# Fitting a nanobody to an AraC/XylS-type helix-turn-helix domain

A glutamate on one target helix stood out in this site, gathering hydrogen bonds from the binder on both its side chain and its backbone. The target was an HTH araC/xylS-type domain-containing protein from Actinomycetes, and the binder was a nanobody. All structures and binding effects were predicted by computation, and none was measured.

Target sequence: MSPLQWLLHQRVERARELLETTELPMDQVARACGLGTADSLRAHMVRRTGLTPSAYRATFTRLATTPGPR

Starting nanobody: QVQLVESGGGLVQAGGSLRLSCAASGITYGGNPMGWYRQAPGKERELVAGISYSGRNTYYADSVKGRFTISRDNAKNTVYLQMNSLKPEDTAVYYCAALVSGGGLKLYWGQGTQVTVSS

Here is the predicted structure of the unmutated complex.
Amino acid sequence: MSPLQWLLHQRVERARELLETTELPMDQVARACGLGTADSLRAHMVRRTGLTPSAYRATFTRLATTPGPR
Amino acid sequence: QVQLVESGGGLVQAGGSLRLSCAASGITYGGNPMGWYRQAPGKERELVAGISYSGRNTYYADSVKGRFTISRDNAKNTVYLQMNSLKPEDTAVYYCAALVSGGGLKLYWGQGTQVTVSS
């Protein structure tokens, strides 16, 4: 893994933690994790998780409210 | 293909403990939240415990708070349910579940593991 790839991995992991544990606006999440802008956060999140930052933030709540299969 | 495989179920006396495990494989994007559902005979399936990808957010049904602990090991793609102070009312099939992205956001289920608590 290149140093740049390792750094991007760490930044996305930090972004996931912030999205899960705070209600910070997306531009603040991006700056706090070192991804710069909300657009950059979106691009990296979609690439790494398949989800936009807002969809990612909602996933835990969605699990907790989804009925199980019958 | 996403697969969830539960283990650790069995027969235990009331007051006893069990630890359930769920190993996930075939996930293209890292597993997001995971959880445990249970279904007792004649009842609807209910969410018992859930955990976020980072492990920082957890959910417990009121009936299990203080007795059950959910955790995960992302290096092994595995989620655990430590069940203590078991009661006959906990008797059910326990299903691991994961909410996974990959061509859409989908909820995946294991085949279930039986937990039977005798009085």

Numbering runs sequentially along each chain, not by an antibody scheme, and residues belong to the binder unless marked as the target's.

In the starting model, Ser52, Ser54 and Asn57 of the CDR2 loop surrounded that glutamate, target Glu20. Pro33 of CDR1 rested on target Thr59, Phe60 and Leu63, with CDR3 alongside, while framework residues met the target's C-terminal tail. This design was the first running best, and each variant was made from, and compared with, the running best of the moment.

## 1. Tyr53Lys and Leu107Tyr

Tyr53 in CDR2 lay against target Arg16, and Leu107 in CDR3 against target Thr66. The variant was expected to be a weaker binder. It had no reliable pose, although lysine beside arginine suggested charge repulsion.

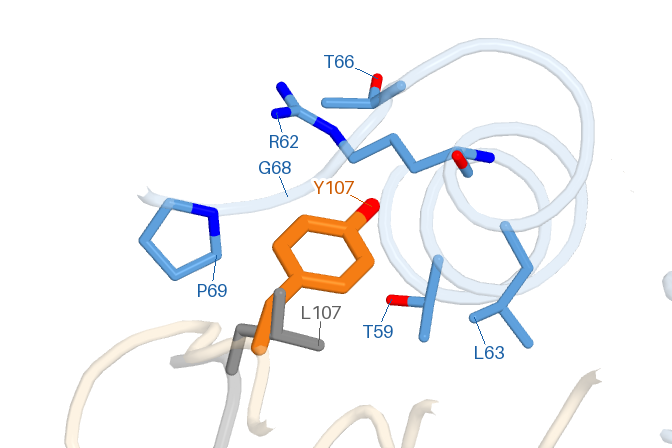
Leu107Tyr near target Arg62, Leu63 and Thr66, with the old side chain gray, the new one orange and target residues blue. Here and below, any dashes link polar atoms that lie close in one sampled model; the text counts only contacts that most of the models share.

## 2. Tyr29Arg and Ile51Pro

Tyr29 in CDR1 covered target Arg48, Thr49 and Gly50, while Ile51 in CDR2 grazed target Phe60. The calculation disfavored the pair and left its placement uncertain. Proline, lacking a backbone amide hydrogen, may have disturbed the strand leading into CDR2.

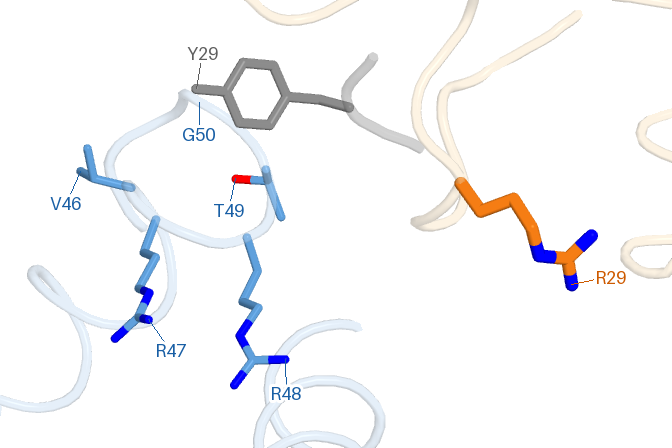
Tyr29Arg overlaid on the earlier pose, near target Arg48, Thr49 and Gly50.

## 3. Tyr29His and Ser52Arg

Histidine replaced the tyrosine beside target Thr49, and arginine replaced Ser52, which hydrogen-bonded to target Glu20 and touched target Phe60. The modelled interaction got weaker, with no dependable structure. Arginine complements glutamate in charge but was perhaps too long for this space.

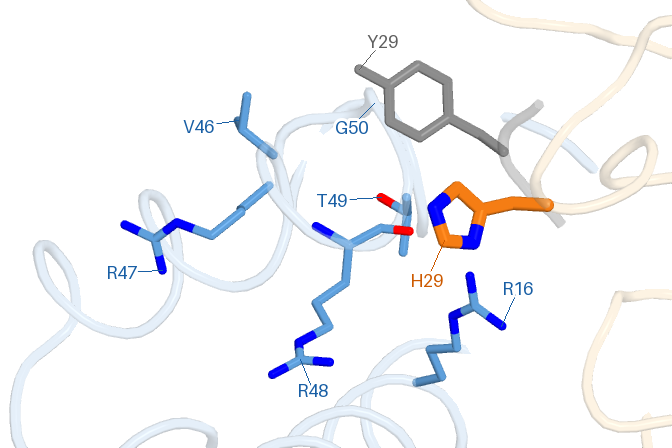
Tyr29His beside target Arg48, Thr49 and Gly50.

## 4. Arg56Gly and Leu99Met

Arg56 in CDR2 leaned on target Thr21, and Leu99 in CDR3 on target Thr59 and Arg62. This variant was computed to be favorable and became the running best.

Gly56 only brushed target Glu20 and Thr21, while Met99 lay against target Arg62 and Leu63. Flexible, unbranched methionine may have reached the nonpolar leucine more easily, or glycine may have relaxed the CDR2 turn. Their contributions could not be separated.

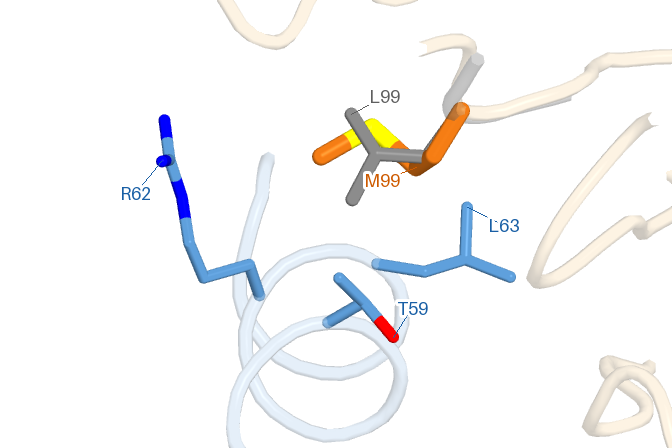
Leu99Met with target Thr59, Arg62 and Leu63.

## 5. Gly50Arg and Asn57Glu

In CDR2, binder Gly50 skimmed target Phe60 and Leu63, while Asn57 touched that phenylalanine and hydrogen-bonded to the backbone of target Glu20. The pair was strongly disfavored by the calculation. No trustworthy pose emerged, but arginine may have crowded the nonpolar patch, and glutamate may have repelled target Glu20.

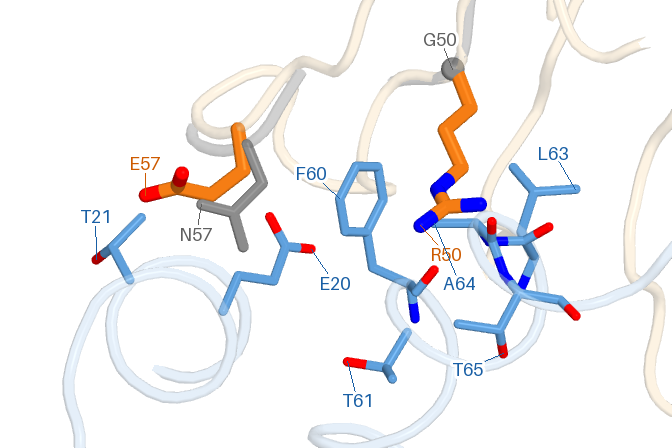
Asn57Glu and Gly50Arg overlaid on the earlier pose, near target Glu20, Phe60 and Leu63.

## 6. Pro33Thr and Leu107Val

Pro33 sat on target Thr59, Phe60 and Leu63, and Leu107 on target Thr66. A much weaker binder was predicted, with contacts unresolved. Losing the rigid proline ring plausibly loosened CDR1.

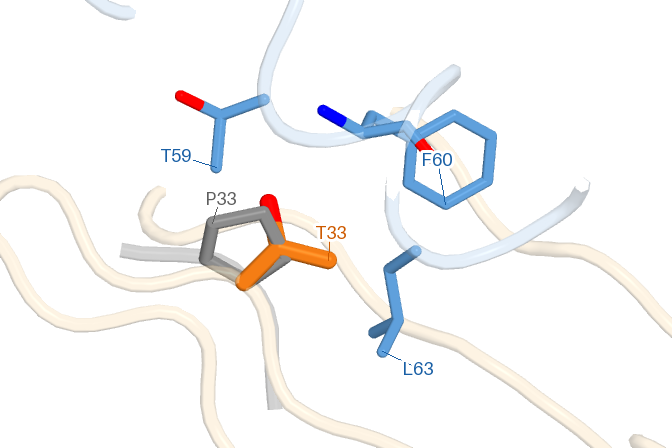
Pro33Thr facing target Thr59, Phe60 and Leu63.

## 7. Tyr29Glu and Tyr53Gln

Tyr29 lay along target Arg48 through Gly50. In the running best, Tyr53 touched target Arg16 and also hydrogen-bonded to target Glu13. Replacing both was computed to be unfavorable.

Glu29 formed salt bridges with target Arg16 and Arg48 but came close to the negative charge of target Glu13, and Gln53 made only glancing contact. Repulsion and lost packing may have outweighed the new ion pairs.

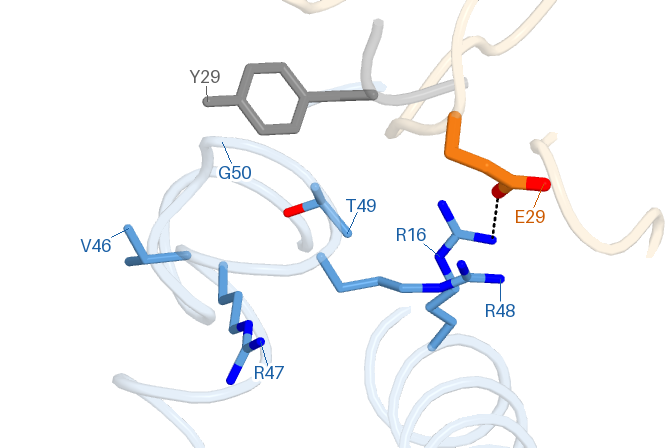
Tyr29Glu near target Arg16, Arg48 and Thr49.

## 8. Pro33Glu and Tyr53Arg

Charged residues replaced Pro33, on the patch around target Phe60, and Tyr53, beside target Glu13 and Arg16. The modelled interaction got much weaker, and the binder could not be placed with confidence. Burying a carboxylate against nonpolar surface was one likely cost.

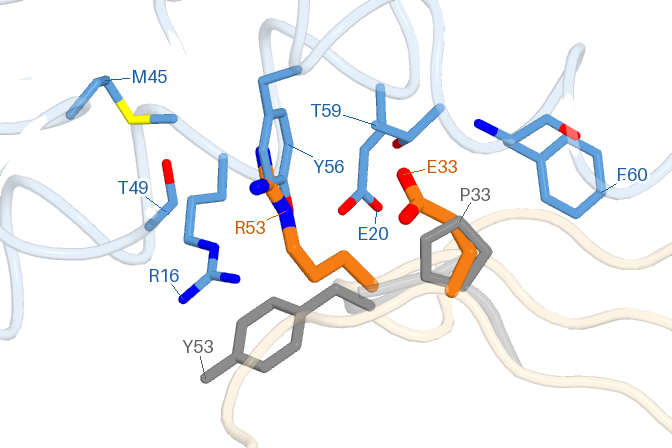
Tyr53Arg and Pro33Glu overlaid on the earlier pose, near target Arg16, Thr59 and Phe60.

## 9. Ser52Gly and Tyr53Trp

These mutations removed the hydroxyl bonded to target Glu20 and enlarged the ring against target Glu13 and Arg16. The calculation strongly disfavored them and settled on no clear pose. The lost hydrogen bond or the bulkier ring could have been responsible.

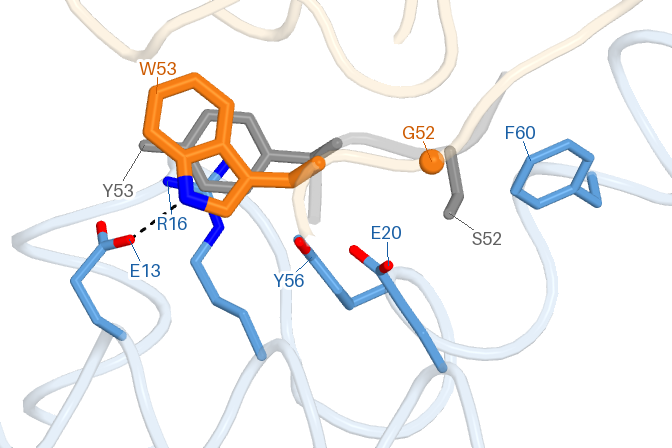
Tyr53Trp and Ser52Gly with target Glu13, Arg16, Glu20 and Phe60.

## 10. Tyr29Thr and Ser52Ala

Tyr29 had rested on target Arg48 through Gly50, and Ser52 had bonded to target Glu20. This variant was expected to be a far weaker binder. Its geometry was uncertain, but alanine, like glycine, lacks a hydroxyl, again hinting that the serine's hydrogen bond mattered.

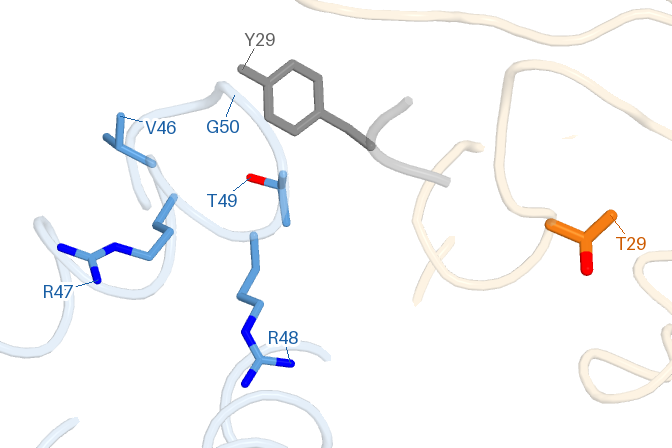
Tyr29Thr overlaid on the earlier pose, beside target Arg48, Thr49 and Gly50.

## 11. Pro33Val and Gly35Ser

Both mutations fell in CDR1, where Pro33 met target Thr59, Phe60 and Leu63, and Gly35 just reached that leucine. They were computed to be highly unfavorable, without a reliable complex. Valine's nonpolar character may have been no substitute for proline's shape, or position 35 may have lacked room for a side chain.

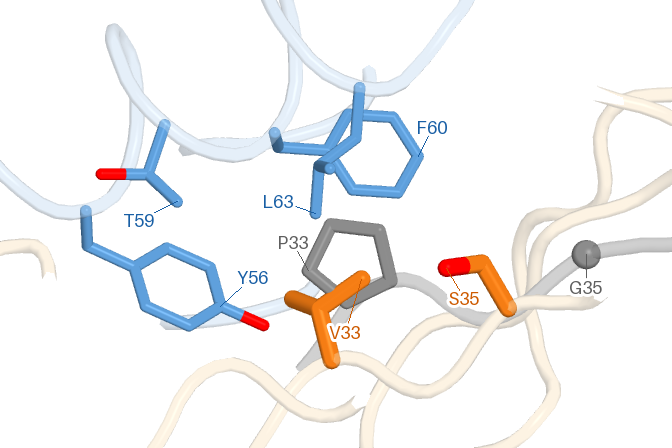
Pro33Val and Gly35Ser near target Thr59, Phe60 and Leu63.

## 12. Asn32Arg and Asn57Val

Asn32 in CDR1 lightly contacted target Arg16, Leu51 and Tyr56, while Asn57 bonded to the backbone of target Glu20. Predicted binding weakened sharply. The new contacts were unclear, though valine's side chain could not have kept that hydrogen bond, and arginine may have repelled target Arg16.

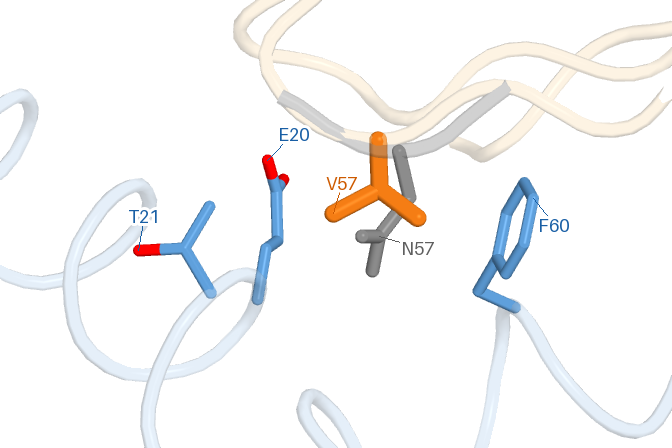
Asn57Val beside target Glu20, Thr21 and Phe60.

## 13. Asn32Asp and Ser52Thr

Close chemical relatives replaced Asn32, near target Arg16, and Ser52, against target Glu20 and Phe60. The pair was heavily disfavored by the calculation and gave no credible pose. Threonine kept a hydroxyl, so its extra methyl may have fitted poorly, although the new charge at position 32 could also have been to blame.

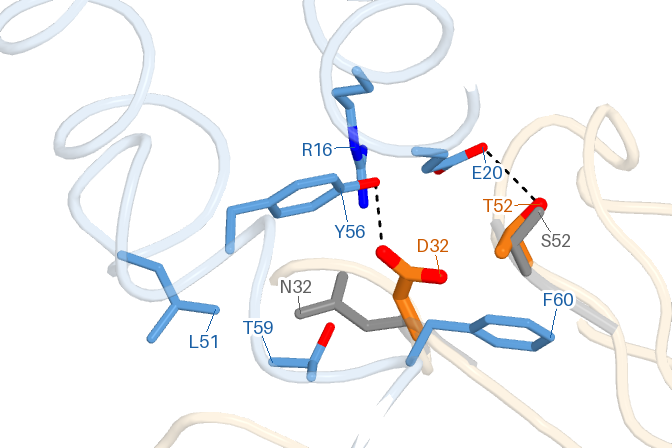
Ser52Thr and Asn32Asp with target Arg16, Glu20, Tyr56 and Phe60.

## 14. Gly102Leu and Leu105Phe

In CDR3, Gly102 had no persistent target contact, and Leu105 touched target Thr59 and Arg62. The modelled interaction got stronger, and both mutations joined Gly56 and Met99 in the running best.

Leu102 now rested on target Gly50, and Phe105 on target Arg62. Gly30 gained a backbone-to-backbone hydrogen bond with target Thr49, while Ser101 lost its bond to that residue and Tyr29 left target Arg48 and Gly50. The benefit may have come from covering more of the target loop, from an aromatic face against arginine, or from the rearrangement itself.

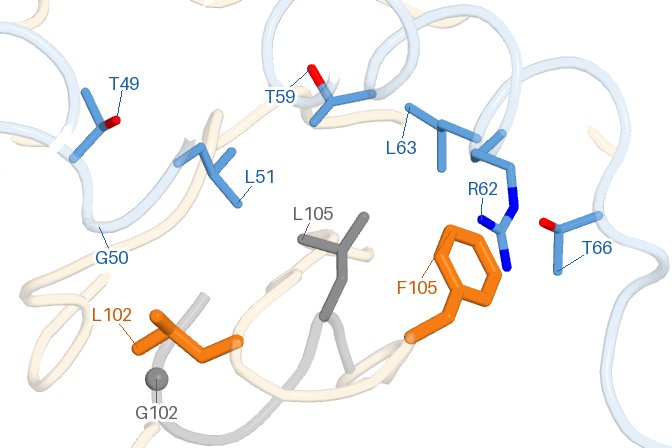
Leu105Phe and Gly102Leu near target Gly50, Leu51, Thr59 and Arg62.

## 15. Gly31Tyr and Gly35Tyr

In CDR1, the Gly31 backbone hydrogen-bonded to target Arg16, and Gly35 lay at the edge of target Leu63. A far weaker binder was expected. With no dependable pose, crowding by the large rings was a reasonable but unconfirmed explanation.

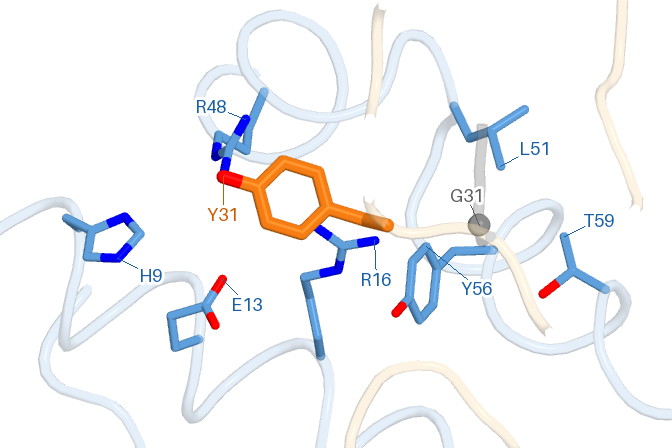
Gly31Tyr overlaid on the earlier pose, near target Glu13, Arg16 and Tyr56.

## 16. Pro33Thr and Tyr59Ile

Pro33 contacted target Thr59, Phe60 and Leu63, whereas binder Tyr59 in CDR2 only grazed that phenylalanine. The combination was computed to be very unfavorable.

Thr33 kept the packing and added hydrogen bonds to target Thr59 and the backbone of target Phe60, and Ile59 met target Phe60 and Ala64. Elsewhere, Gly31 lost its bond to target Arg16, and Tyr53 lost contact with target Glu13. These contacts did not readily explain so large a decline, though lost proline rigidity may have contributed.

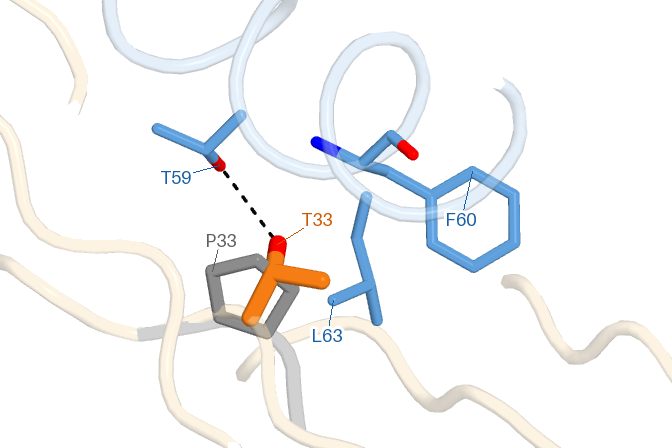
Pro33Thr against target Thr59, Phe60 and Leu63.

## 17. Ser52Asp and Phe105Val

Ser52 bonded to target Glu20, and Phe105 lay on target Arg62. The modelled interaction became much weaker, and its arrangement was uncertain. Aspartate probably repelled the glutamate, while valine offered the arginine less surface.

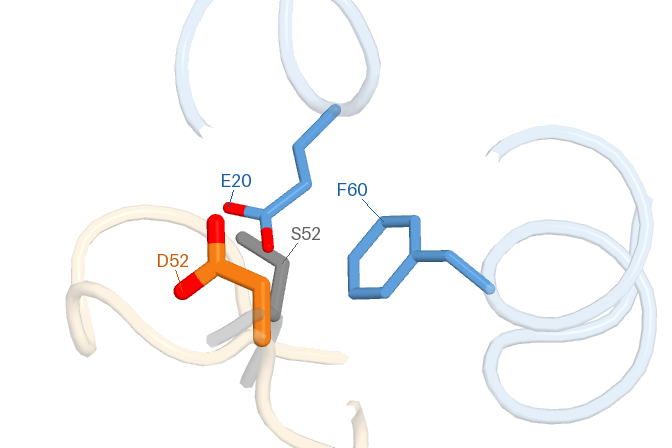
Ser52Asp beside target Glu20 and Phe60.

## 18. Tyr29Gln and Ser54Thr

Tyr29 by now rested only on target Thr49. Ser54 touched target Glu17 and hydrogen-bonded to target Glu20 through both backbone and side chain. The variant was strongly favored by the calculation and became the running best.

Thr54 preserved those bonds and added packing against target Arg16 and Glu20, while Gln29 lay on target Leu51. Target Thr59 gained packing from Met99 and a hydrogen bond from Ser101, and target Leu63 exchanged Pro33 for Leu47. The bonds from Gly31 to target Arg16 and from Tyr53 to target Glu13 disappeared, so neither seemed essential. Threonine's methyl may have filled space along the helix, but neither mutation was tested alone.

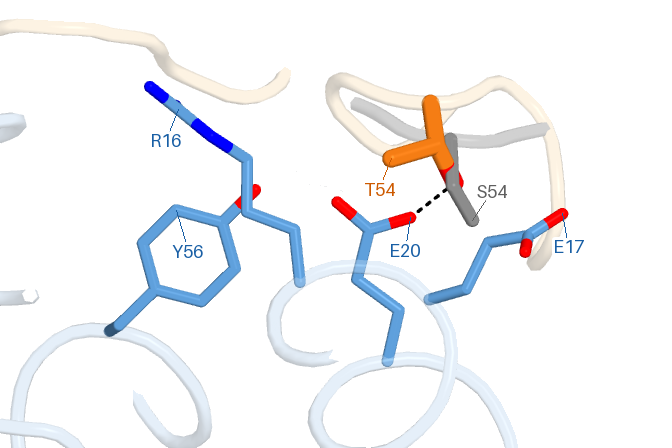
Ser54Thr with target Arg16, Glu17, Glu20 and Tyr56.

## The final design and what the target wanted

Variant 18 was the best overall, carrying Tyr29Gln, Ser54Thr, Arg56Gly, Leu99Met, Gly102Leu and Leu105Phe. It was expected to be a far stronger binder than the starting design, and its interface was predicted with confidence.

Final sequence: QVQLVESGGGLVQAGGSLRLSCAASGITQGGNPMGWYRQAPGKERELVAGISYTGGNTYYADSVKGRFTISRDNAKNTVYLQMNSLKPEDTAVYYCAAMVSLGGFKLYWGQGTQVTVSS

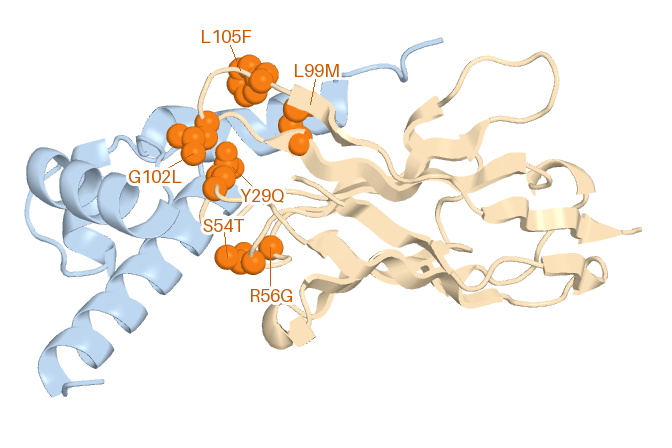
The final complex, with the target pale blue, the binder pale orange and side chains that differ from the start as orange spheres.

Because mutations came in pairs, preferences at single positions remained inferences. Around target Glu20, the predictions favored small, neutral hydrogen-bond donors: Ser52, Thr54 and Asn57, with Tyr53 against target Arg16. Along target Thr59 through Leu63, they favored rigid Pro33, flexible Met99 and aromatic Phe105. Nonpolar Leu102 and neutral Gln29 suited the loop at target Leu51, while position 56 needed no side chain. Framework Tyr37, Arg45, Leu47 and Trp109 held the target's C-terminal stretch, and Glu44 formed a salt bridge with target Arg70, though none of these was varied.

The predictions argued against replacing Pro33, Ser52, Tyr53 or Asn57, enlarging binder Gly31, Gly35 or Gly50, and placing negative charge beside target Glu20. Every variant that introduced a charged residue was disfavored, even one that gained salt bridges. They favored preserving the hydrogen bonds to the target glutamate and adding uncharged packing across the surrounding site.